A proline sits near the start of a helix, just after two glutamines, in the site considered here. It belongs to the target, a metalloregulator ArsR/SmtB family transcription factor from Saprospirales, and the binder is a nanobody. Every structure and binding outcome here comes from computer prediction, with nothing measured at the bench.

Target sequence: MAYTTDSLQFLERATETLRAAAHPIRLSIIGLLAEEGPRTVKHIHESLDIQQPVASHHLRIMKDKGIVDVERDGQNSRYGLRDKRFAGLLEIMRELI

Starting nanobody: QVQLQESGGGLVQPGGSLRLSCAASGRTFSRDSMSWFRQAPGKEREFVAVASPGGRSPFYADSVQGRFTVSRDDAKNTVYLQMNSLKPEDTAVYYCAIFEDDSDYDDIAYWGQGTQVTVSS

Predicted structure:
Amino acid sequence: MAYTTDSLQFLERATETLRAAAHPIRLSIIGLLAEEGPRTVKHIHESLDIQQPVASHHLRIMKDKGIVDVERDGQNSRYGLRDKRFAGLLEIMRELI
Amino acid sequence: QVQLQESGGGLVQPGGSLRLSCAASGRTFSRDSMSWFRQAPGKEREFVAVASPGGRSPFYADSVQGRFTVSRDDAKNTVYLQMNSLKPEDTAVYYCAIFEDDSDYDDIAYWGQGTQVTVSS
Repeated sequence: MAYTTDSLQFLERATETLRAAAHPIRLSIIGLLAEEGPRTVKHIHESLDIQQPVASHHLRIMKDKGIVDVERDGQNSRYGLRDKRFAGLLEIMRELI
Repeated sequence: QVQLQESGGGLVQPGGSLRLSCAASGRTFSRDSMSWFRQAPGKEREFVAVASPGGRSPFYADSVQGRFTVSRDDAKNTVYLQMNSLKPEDTAVYYCAIFEDDSDYDDIAYWGQGTQVTVSS
């Protein structure tokens, strides 16, 4: 990579994070959370009209790679973007395609 | 300690049938959704079917609709997947998963070890 100075370690981590976002359902969740803020799995799967196990599965993939985090609110757990700049993935793609 | 054990996988010719079972132990899951996922080599694990509690209608991925039937036996704490009209594209490791209904679905999911299904002539 003649013009990059980033370490291979960083590029490998970035690749894994991008793979964790690379699915229509996961991008839809990112967009939902960017617009609405933290939400429960129940809200997410109902809003996207997908089954709860499907939503839970995709949320786990994104949590494991640091795209979403869990916020405890008493008895409820809410998923939110770990950083609001993850919504930028969608904005960049809208500009390019 | 919660454990899920799949069984019933094997080698079958295209057009054939298999029935998978997943026995749960450690606690009762009669109020939780019981699901099947699968993972083919080089692909992400994908949803196959869910058996909802309380006799509610099951739900299927489009790729298996009409060929697979999910069912549950709450007295045995077991979920089944009847797979008919199998295609080579169905070749995968099949996993059962249980997501707790009385939680906010935060990281509380139980997964089995998987059972191999191979559809080949």

Residues are numbered sequentially along each chain, not by an antibody scheme. Substitutions are always in the binder, and the residues they touch are the target's. Each design is built on and compared with the baseline, the best design so far, initially the starting nanobody.

In CDR3, binder F99 rests against target P53 and S56. What does F99S do?

Prediction: Binding is predicted to be weaker, and the model cannot place the nanobody with confidence. Serine probably leaves empty the space that the ring fills against the proline.

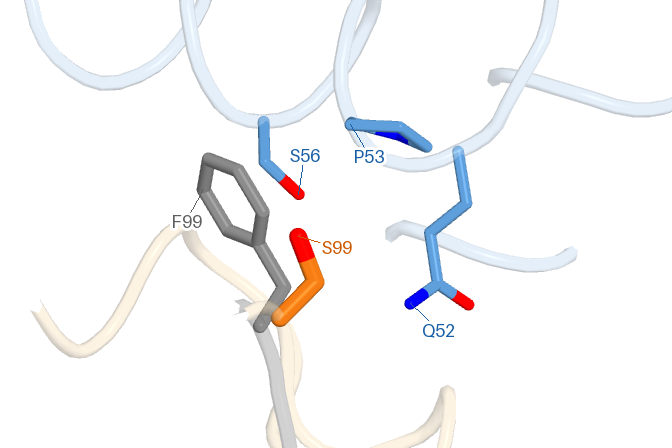
F99S beside target Q52, P53 and S56, with the old side chain gray, the new one orange and target residues blue. In every panel, a dashed line is a polar contact in that particular model; a bond that most other predictions lack is treated as absent in the text.

Binder S35 in CDR1 touches P53, F99 covers P53 and S56, and D104 in CDR3 grazes Q75, N76 and S77. How do S35Y, F99M and D104Y fare together?

Prediction: The design comes out far behind in the prediction, with no reliable pose. Disturbed packing around P53 is plausible, but no single substitution can be blamed.

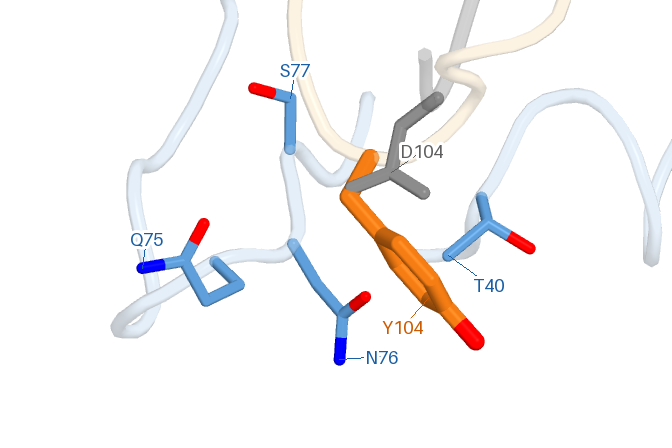
D104Y overlaid on the baseline pose, near target T40, Q75, N76 and S77.

Binder F59 in CDR2 lies against Q51. What if F59L joins F99A, at the P53 and S56 contact, and D104R, beside Q75 to S77?

Prediction: Much worse binding is predicted. No dependable arrangement emerges, possibly because two aromatic contacts are removed at once.

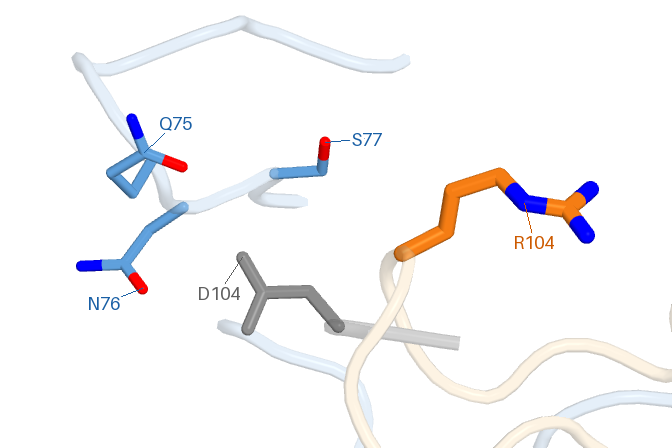
D104R overlaid on the baseline pose, near target Q75, N76 and S77.

Binder S33 in CDR1 has no consistent contact with the target. What follows from S33H?

Prediction: It is predicted to improve binding and enters the baseline. Histidine hydrogen-bonds to Q52 and lies against Q52 and P53, so its reach and polar ring probably explain the gain. Elsewhere, binder D102 gains a backbone hydrogen bond to Q52 but nears the like charge of target E46, binder Y105 meets Q75, and binder S35 leaves P53.

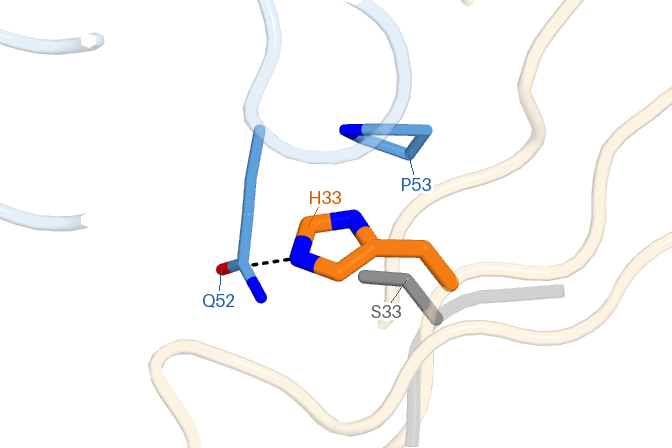
S33H with target Q52 and P53.

Binder H33 now bonds to Q52 and contacts P53. How does H33I compare?

Prediction: By the model, this design is far less likely to bind, and its placement is uncertain. Isoleucine cannot supply the side-chain hydrogen bond, and its branched shape may fit poorly where a flat ring sits.

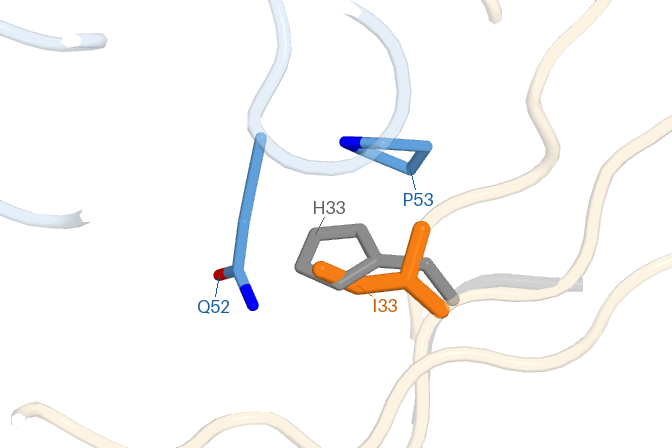
H33I overlaid on the baseline pose, with target Q52 and P53.

Binder D101 in CDR3 only brushes Q52. What is the effect of D101E?

Prediction: Predicted binding is about the same, so the baseline stands. Glutamate keeps the charge and the marginal contact. Binder D102 moves away from target E46, without evident benefit.

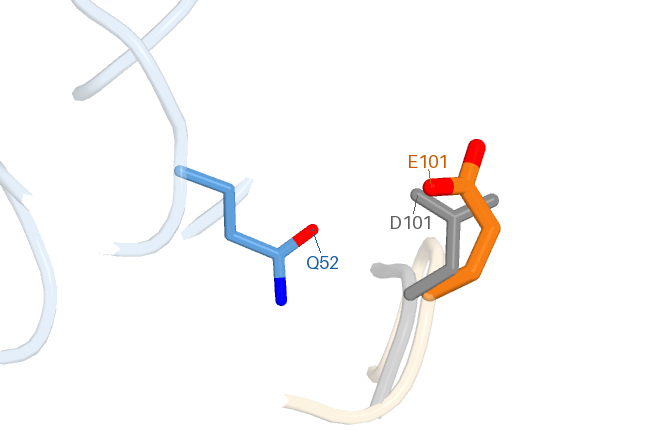
D101E next to target Q52.

In this baseline, binder D104 touches N76 and shares a backbone hydrogen bond with S77. What does D104Y do alone?

Prediction: The design comes out roughly level in the prediction and is not kept. Tyrosine lies against Q75 and N76 and still makes a backbone hydrogen bond to S77, which may be why it is tolerated.

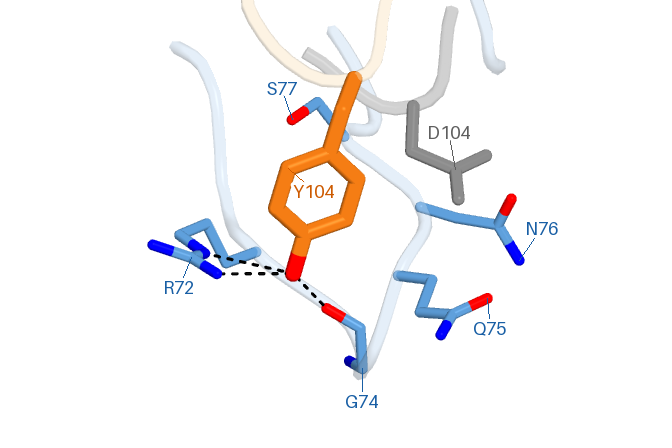
D104Y among target R72, G74, Q75, N76 and S77.

Neither S103 nor I108, both in the binder's CDR3, steadily touches the target. What comes of S103G with I108T?

Prediction: The nanobody is predicted to bind more tightly, and both substitutions are carried forward. Neither new residue makes a lasting contact, while binder D102 leaves target E46 and binder Y105 leaves Q75. These contacts do not explain the gain, though a change in how the loop bends might.

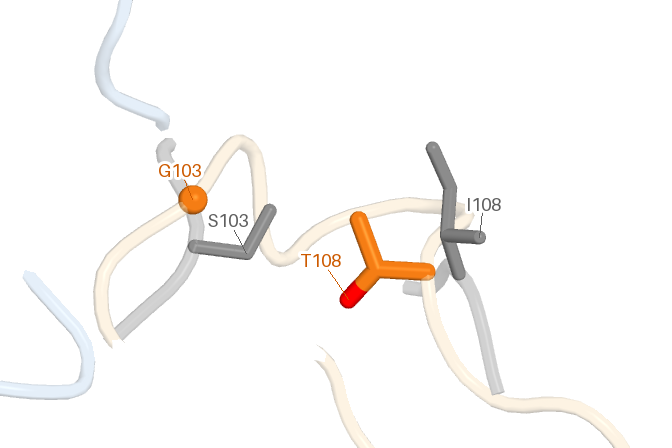
S103G and I108T, with no target residue near enough to draw.

Binder D102 now rests against K42, and D104 skims R72, Q75 and S77. How does D102N combine with D104Y?

Prediction: The pair is predicted to impair binding greatly. Binder N102 has no stable partner, while Y104 lies against Q75. Since D104Y alone is neutral on the earlier baseline, suspicion falls on the loss of negative charge near target K42.

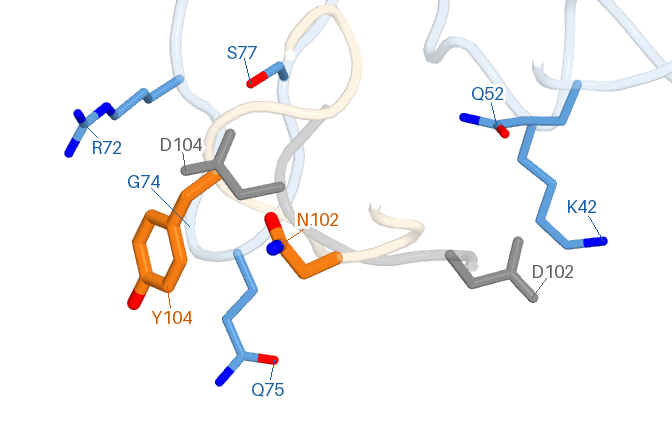
D102N and D104Y with target K42, Q52, R72, G74, Q75 and S77.

Binder F59 contacts Q51, and F99 contacts P53 and S56. What happens with F59W and F99L?

Prediction: Far weaker binding is predicted, and the model finds no convincing pose. Both positions remain hydrophobic, which suggests that size or shape matters at one or both.

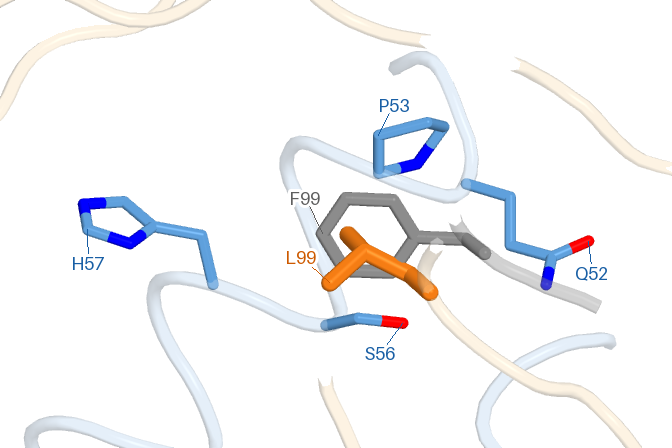
F99L overlaid on the baseline pose, with target Q52, P53, S56 and H57.

Binder F59 meets Q51, D102 meets K42, and Y105 lightly touches S77. Where do F59I, D102W and Y105W leave the design?

Prediction: It falls far behind in the prediction and adopts a different pose. Binder I59 contacts I61 and D64, W102 grazes A22 and H23, and W105 lies against P24, I25, S28, L48 and I50. The added hydrophobic bulk may favor another surface at the expense of the original fit.

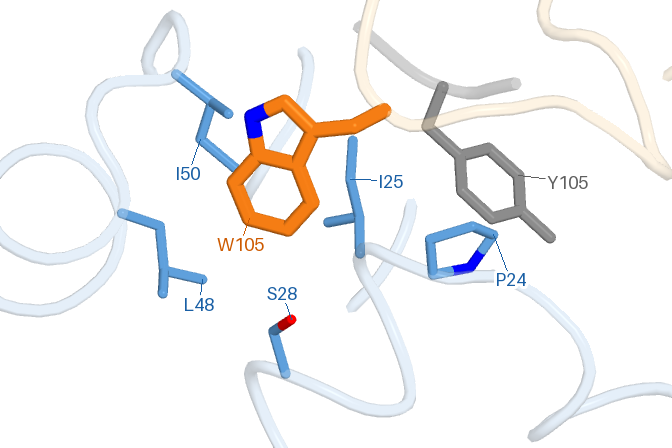
Y105W with target P24, I25, S28, L48 and I50, the old binder overlaid on the new pose.

Binder S52 in CDR2 just reaches Q51, while D102 sits against K42. What about S52G with D102S?

Prediction: The model makes binding much less likely and gives no trustworthy placement. Losing the acid at binder position 102 is again a possible cause, though glycine could also loosen CDR2.

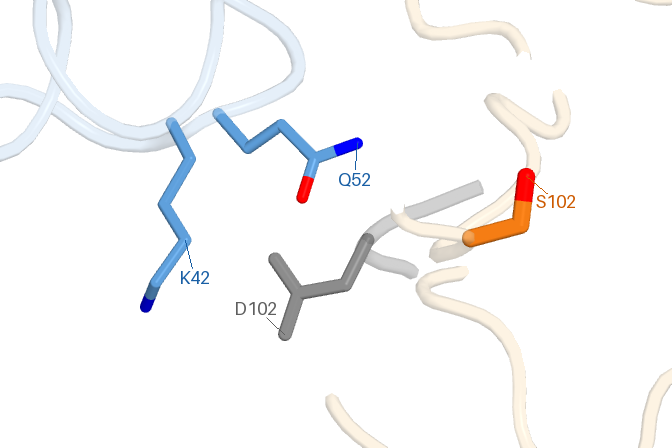
D102S overlaid on the baseline pose, near target K42 and Q52.

In the binder's CDR3, D101 brushes Q52, D106 grazes R60, K63 and Y79, and A109 has no regular partner. What results from D101E, D106S and A109G?

Prediction: This design comes out ahead in the prediction and becomes the baseline. Binder S106 makes backbone hydrogen bonds to Q52 and S56. Binder S35 and V50 regain P53 and D104 pairs its backbone with that of Q75, while framework R45 loses its hydrogen bond to H57. The loop appears to reseat, perhaps helped by the smaller residues at 106 and 109, although neither is tested alone.

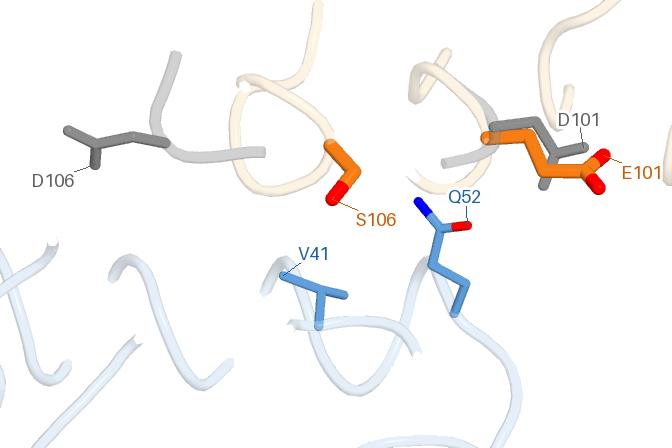
D106S and D101E with target V41 and Q52, the old binder overlaid on the new pose.

Binder H33 engages Q52 and P53, G103 skims Q75 to S77, and G109 lacks a steady contact. How do H33S, G103D and G109Q affect the design?

Prediction: It is predicted to bind far more weakly. Binder S33 and D103 hold no contact, while Q109 reaches R60. Binder V50 loses Q51, and hydrogen bonds from binder E100 to Q52 and D104 to S77 disappear. Removing histidine probably contributes, and replacing the glycines may strain CDR3.

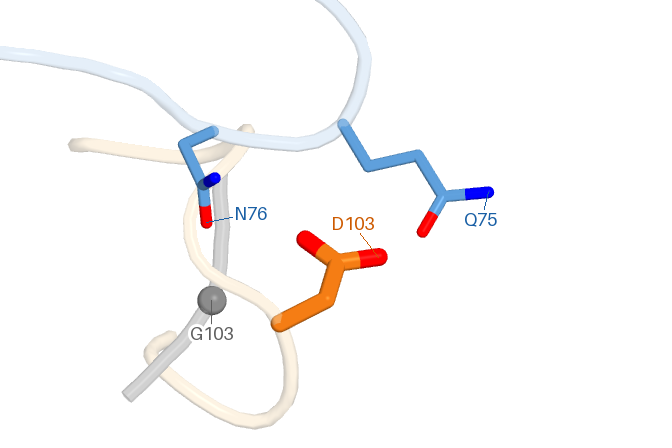
G103D near target Q75 and N76.

Binder D104 now nestles against R72, G74 and Q75, hydrogen-bonding with R72, Q75 and S77 despite the nearby negative charge of target D73. Binder F99 still covers P53 and S56. What do F99S and D104N do?

Prediction: A large loss of binding is predicted. Binder S99 only grazes Q52 and P53, and N104 scarcely reaches Q75 to S77, although binder R45 recovers its bond to H57. F99S is already unfavorable alone, and the looser hold on the target loop probably adds to the cost.

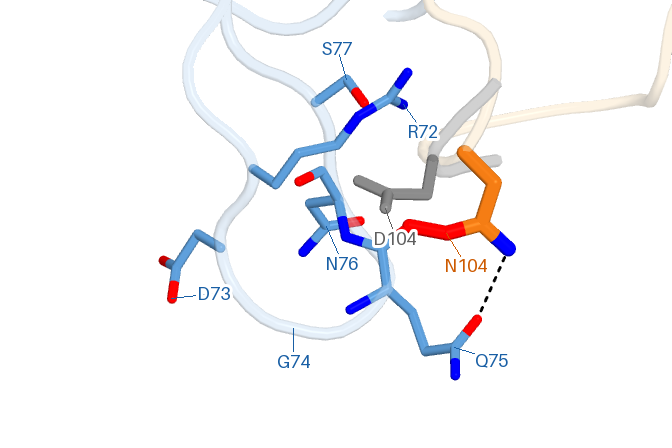
D104N beside target R72 through S77.

In CDR2, binder V50 touches Q51 and P53 and F59 touches Q51, while S106 in CDR3 bonds to Q52 and S56. What is the result of V50Q, F59S and S106Y?

Prediction: The design is much less likely to bind, by the model, and has no well-defined pose. Polar replacements may weaken CDR2 packing, and tyrosine may crowd the target helix, but these effects cannot be separated.

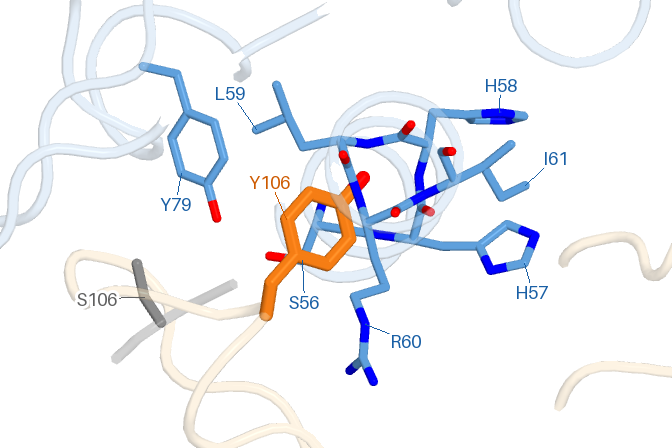
S106Y overlaid on the baseline pose, with target S56 through I61 and Y79.

Binder S106 has backbone hydrogen bonds to Q52 and S56, and T108 lightly touches R72. How does S106F with T108R fare?

Prediction: Together they are predicted to impair binding severely. Binder F106 lies against R60, K63 and Y79, and R108 finds no lasting partner. Hydrogen bonds from binder D104 to Q75 and S77, and from binder D107 to Y79, are lost, suggesting that the added bulk displaces CDR3.

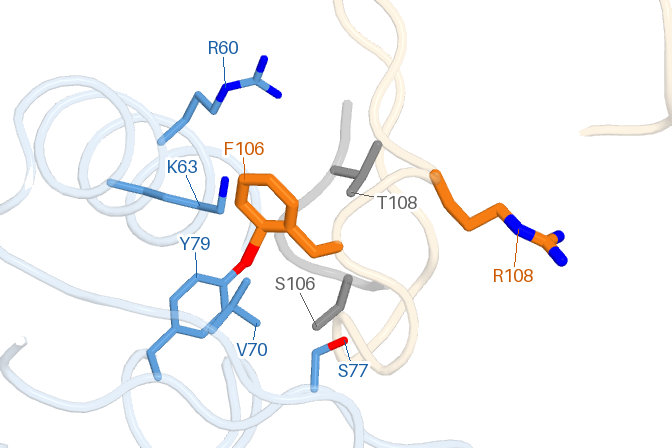
S106F and T108R with target R60, K63, V70, S77 and Y79, the old binder overlaid on the new pose.

Binder F99 rests on P53 and S56, while D102 now only brushes K42, Q52 and N76. What follows from F99M and D102G?

Prediction: The design lands far behind in the prediction. Methionine keeps both contacts, and backbone hydrogen bonds form from binder G102 to Q52, R45 to H57 and S106 to Y79. However, binder D104 loses bonds to Q75 and S77, and binder D107 loses its salt bridge with R72. Those losses plausibly outweigh the gains.

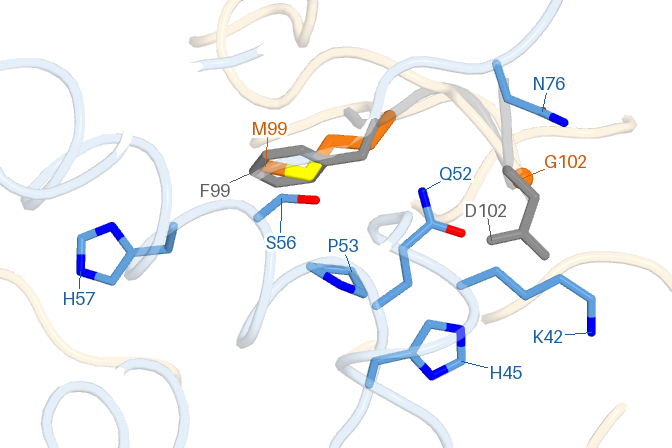
F99M and D102G with target K42, H45, Q52, P53, S56, H57 and N76.

Binder H33 hydrogen-bonds to Q52 and lies against Q52 and P53. What does H33A do?

Prediction: The nanobody is predicted to bind worse. Alanine hardly reaches Q52, and binder E100 loses its backbone bond to that residue. New contacts from binder F47 to Q51, and from binder F99 and W111 to H57, apparently do not make up for the histidine.

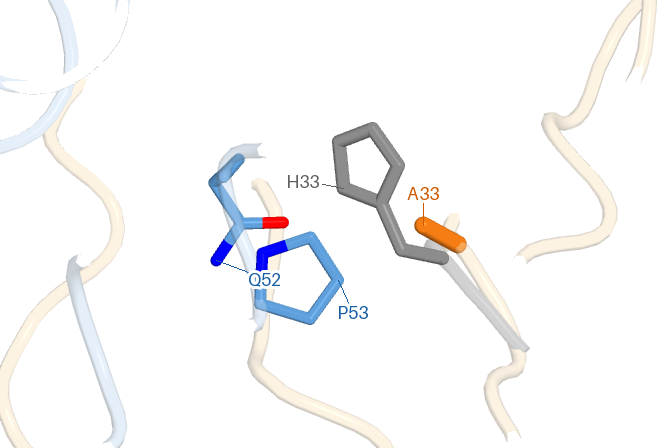
H33A with target Q52 and P53.

The best design overall carries S33H, D101E, S103G, D106S, I108T and A109G. It is predicted to bind far better than the starting nanobody, and its interface is modelled with confidence.

Final sequence: QVQLQESGGGLVQPGGSLRLSCAASGRTFSRDHMSWFRQAPGKEREFVAVASPGGRSPFYADSVQGRFTVSRDDAKNTVYLQMNSLKPEDTAVYYCAIFEEDGDYSDTGYWGQGTQVTVSS

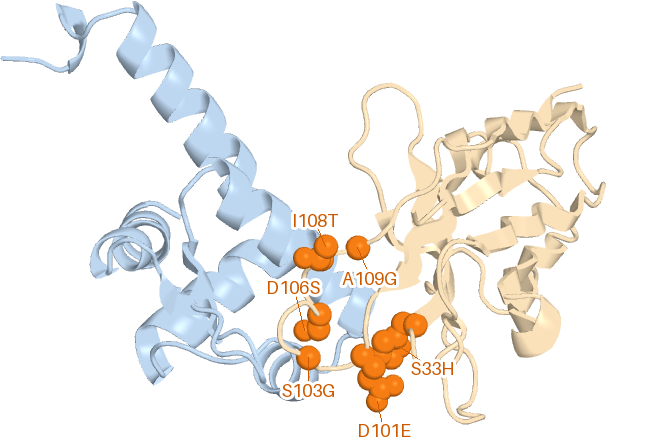
The whole final complex, with the target pale blue, the binder pale orange and side chains that differ from the start as orange spheres.

The predictions favor a binder that surrounds target P53 and offers hydrogen bonds to its neighbor Q52. Single substitutions give the clearest evidence: histidine at binder position 33, able both to pack and to bond, does better than serine, alanine or isoleucine, and phenylalanine at 99 does better than serine. Binder S35, F37, R45, F47, V50 and F59 complete the packing along target Q51 to H57, and binder E44 forms a salt bridge with target R26, although their separate contributions are untested.

In CDR3, the predictions favor small residues at 103, 106 and 109, with aspartates at 102 and 104, on evidence from combined substitutions. In that arrangement binder D104 hydrogen-bonds to the target loop from R72 to S77, Y105 lies against R72, and D107 engages R72 and Y79. Binder position 101 accepts either acid, and 104 tolerates tyrosine on an earlier baseline.

The predictions argue against replacing binder H33 or F99. With less certainty about the individual cause, they also argue against changing F59, removing the acid at 102 or putting an aromatic ring at 106. New contacts appear to be worth little here when they come at the cost of the hydrogen bonds to target Q52 or to the R72 to S77 loop.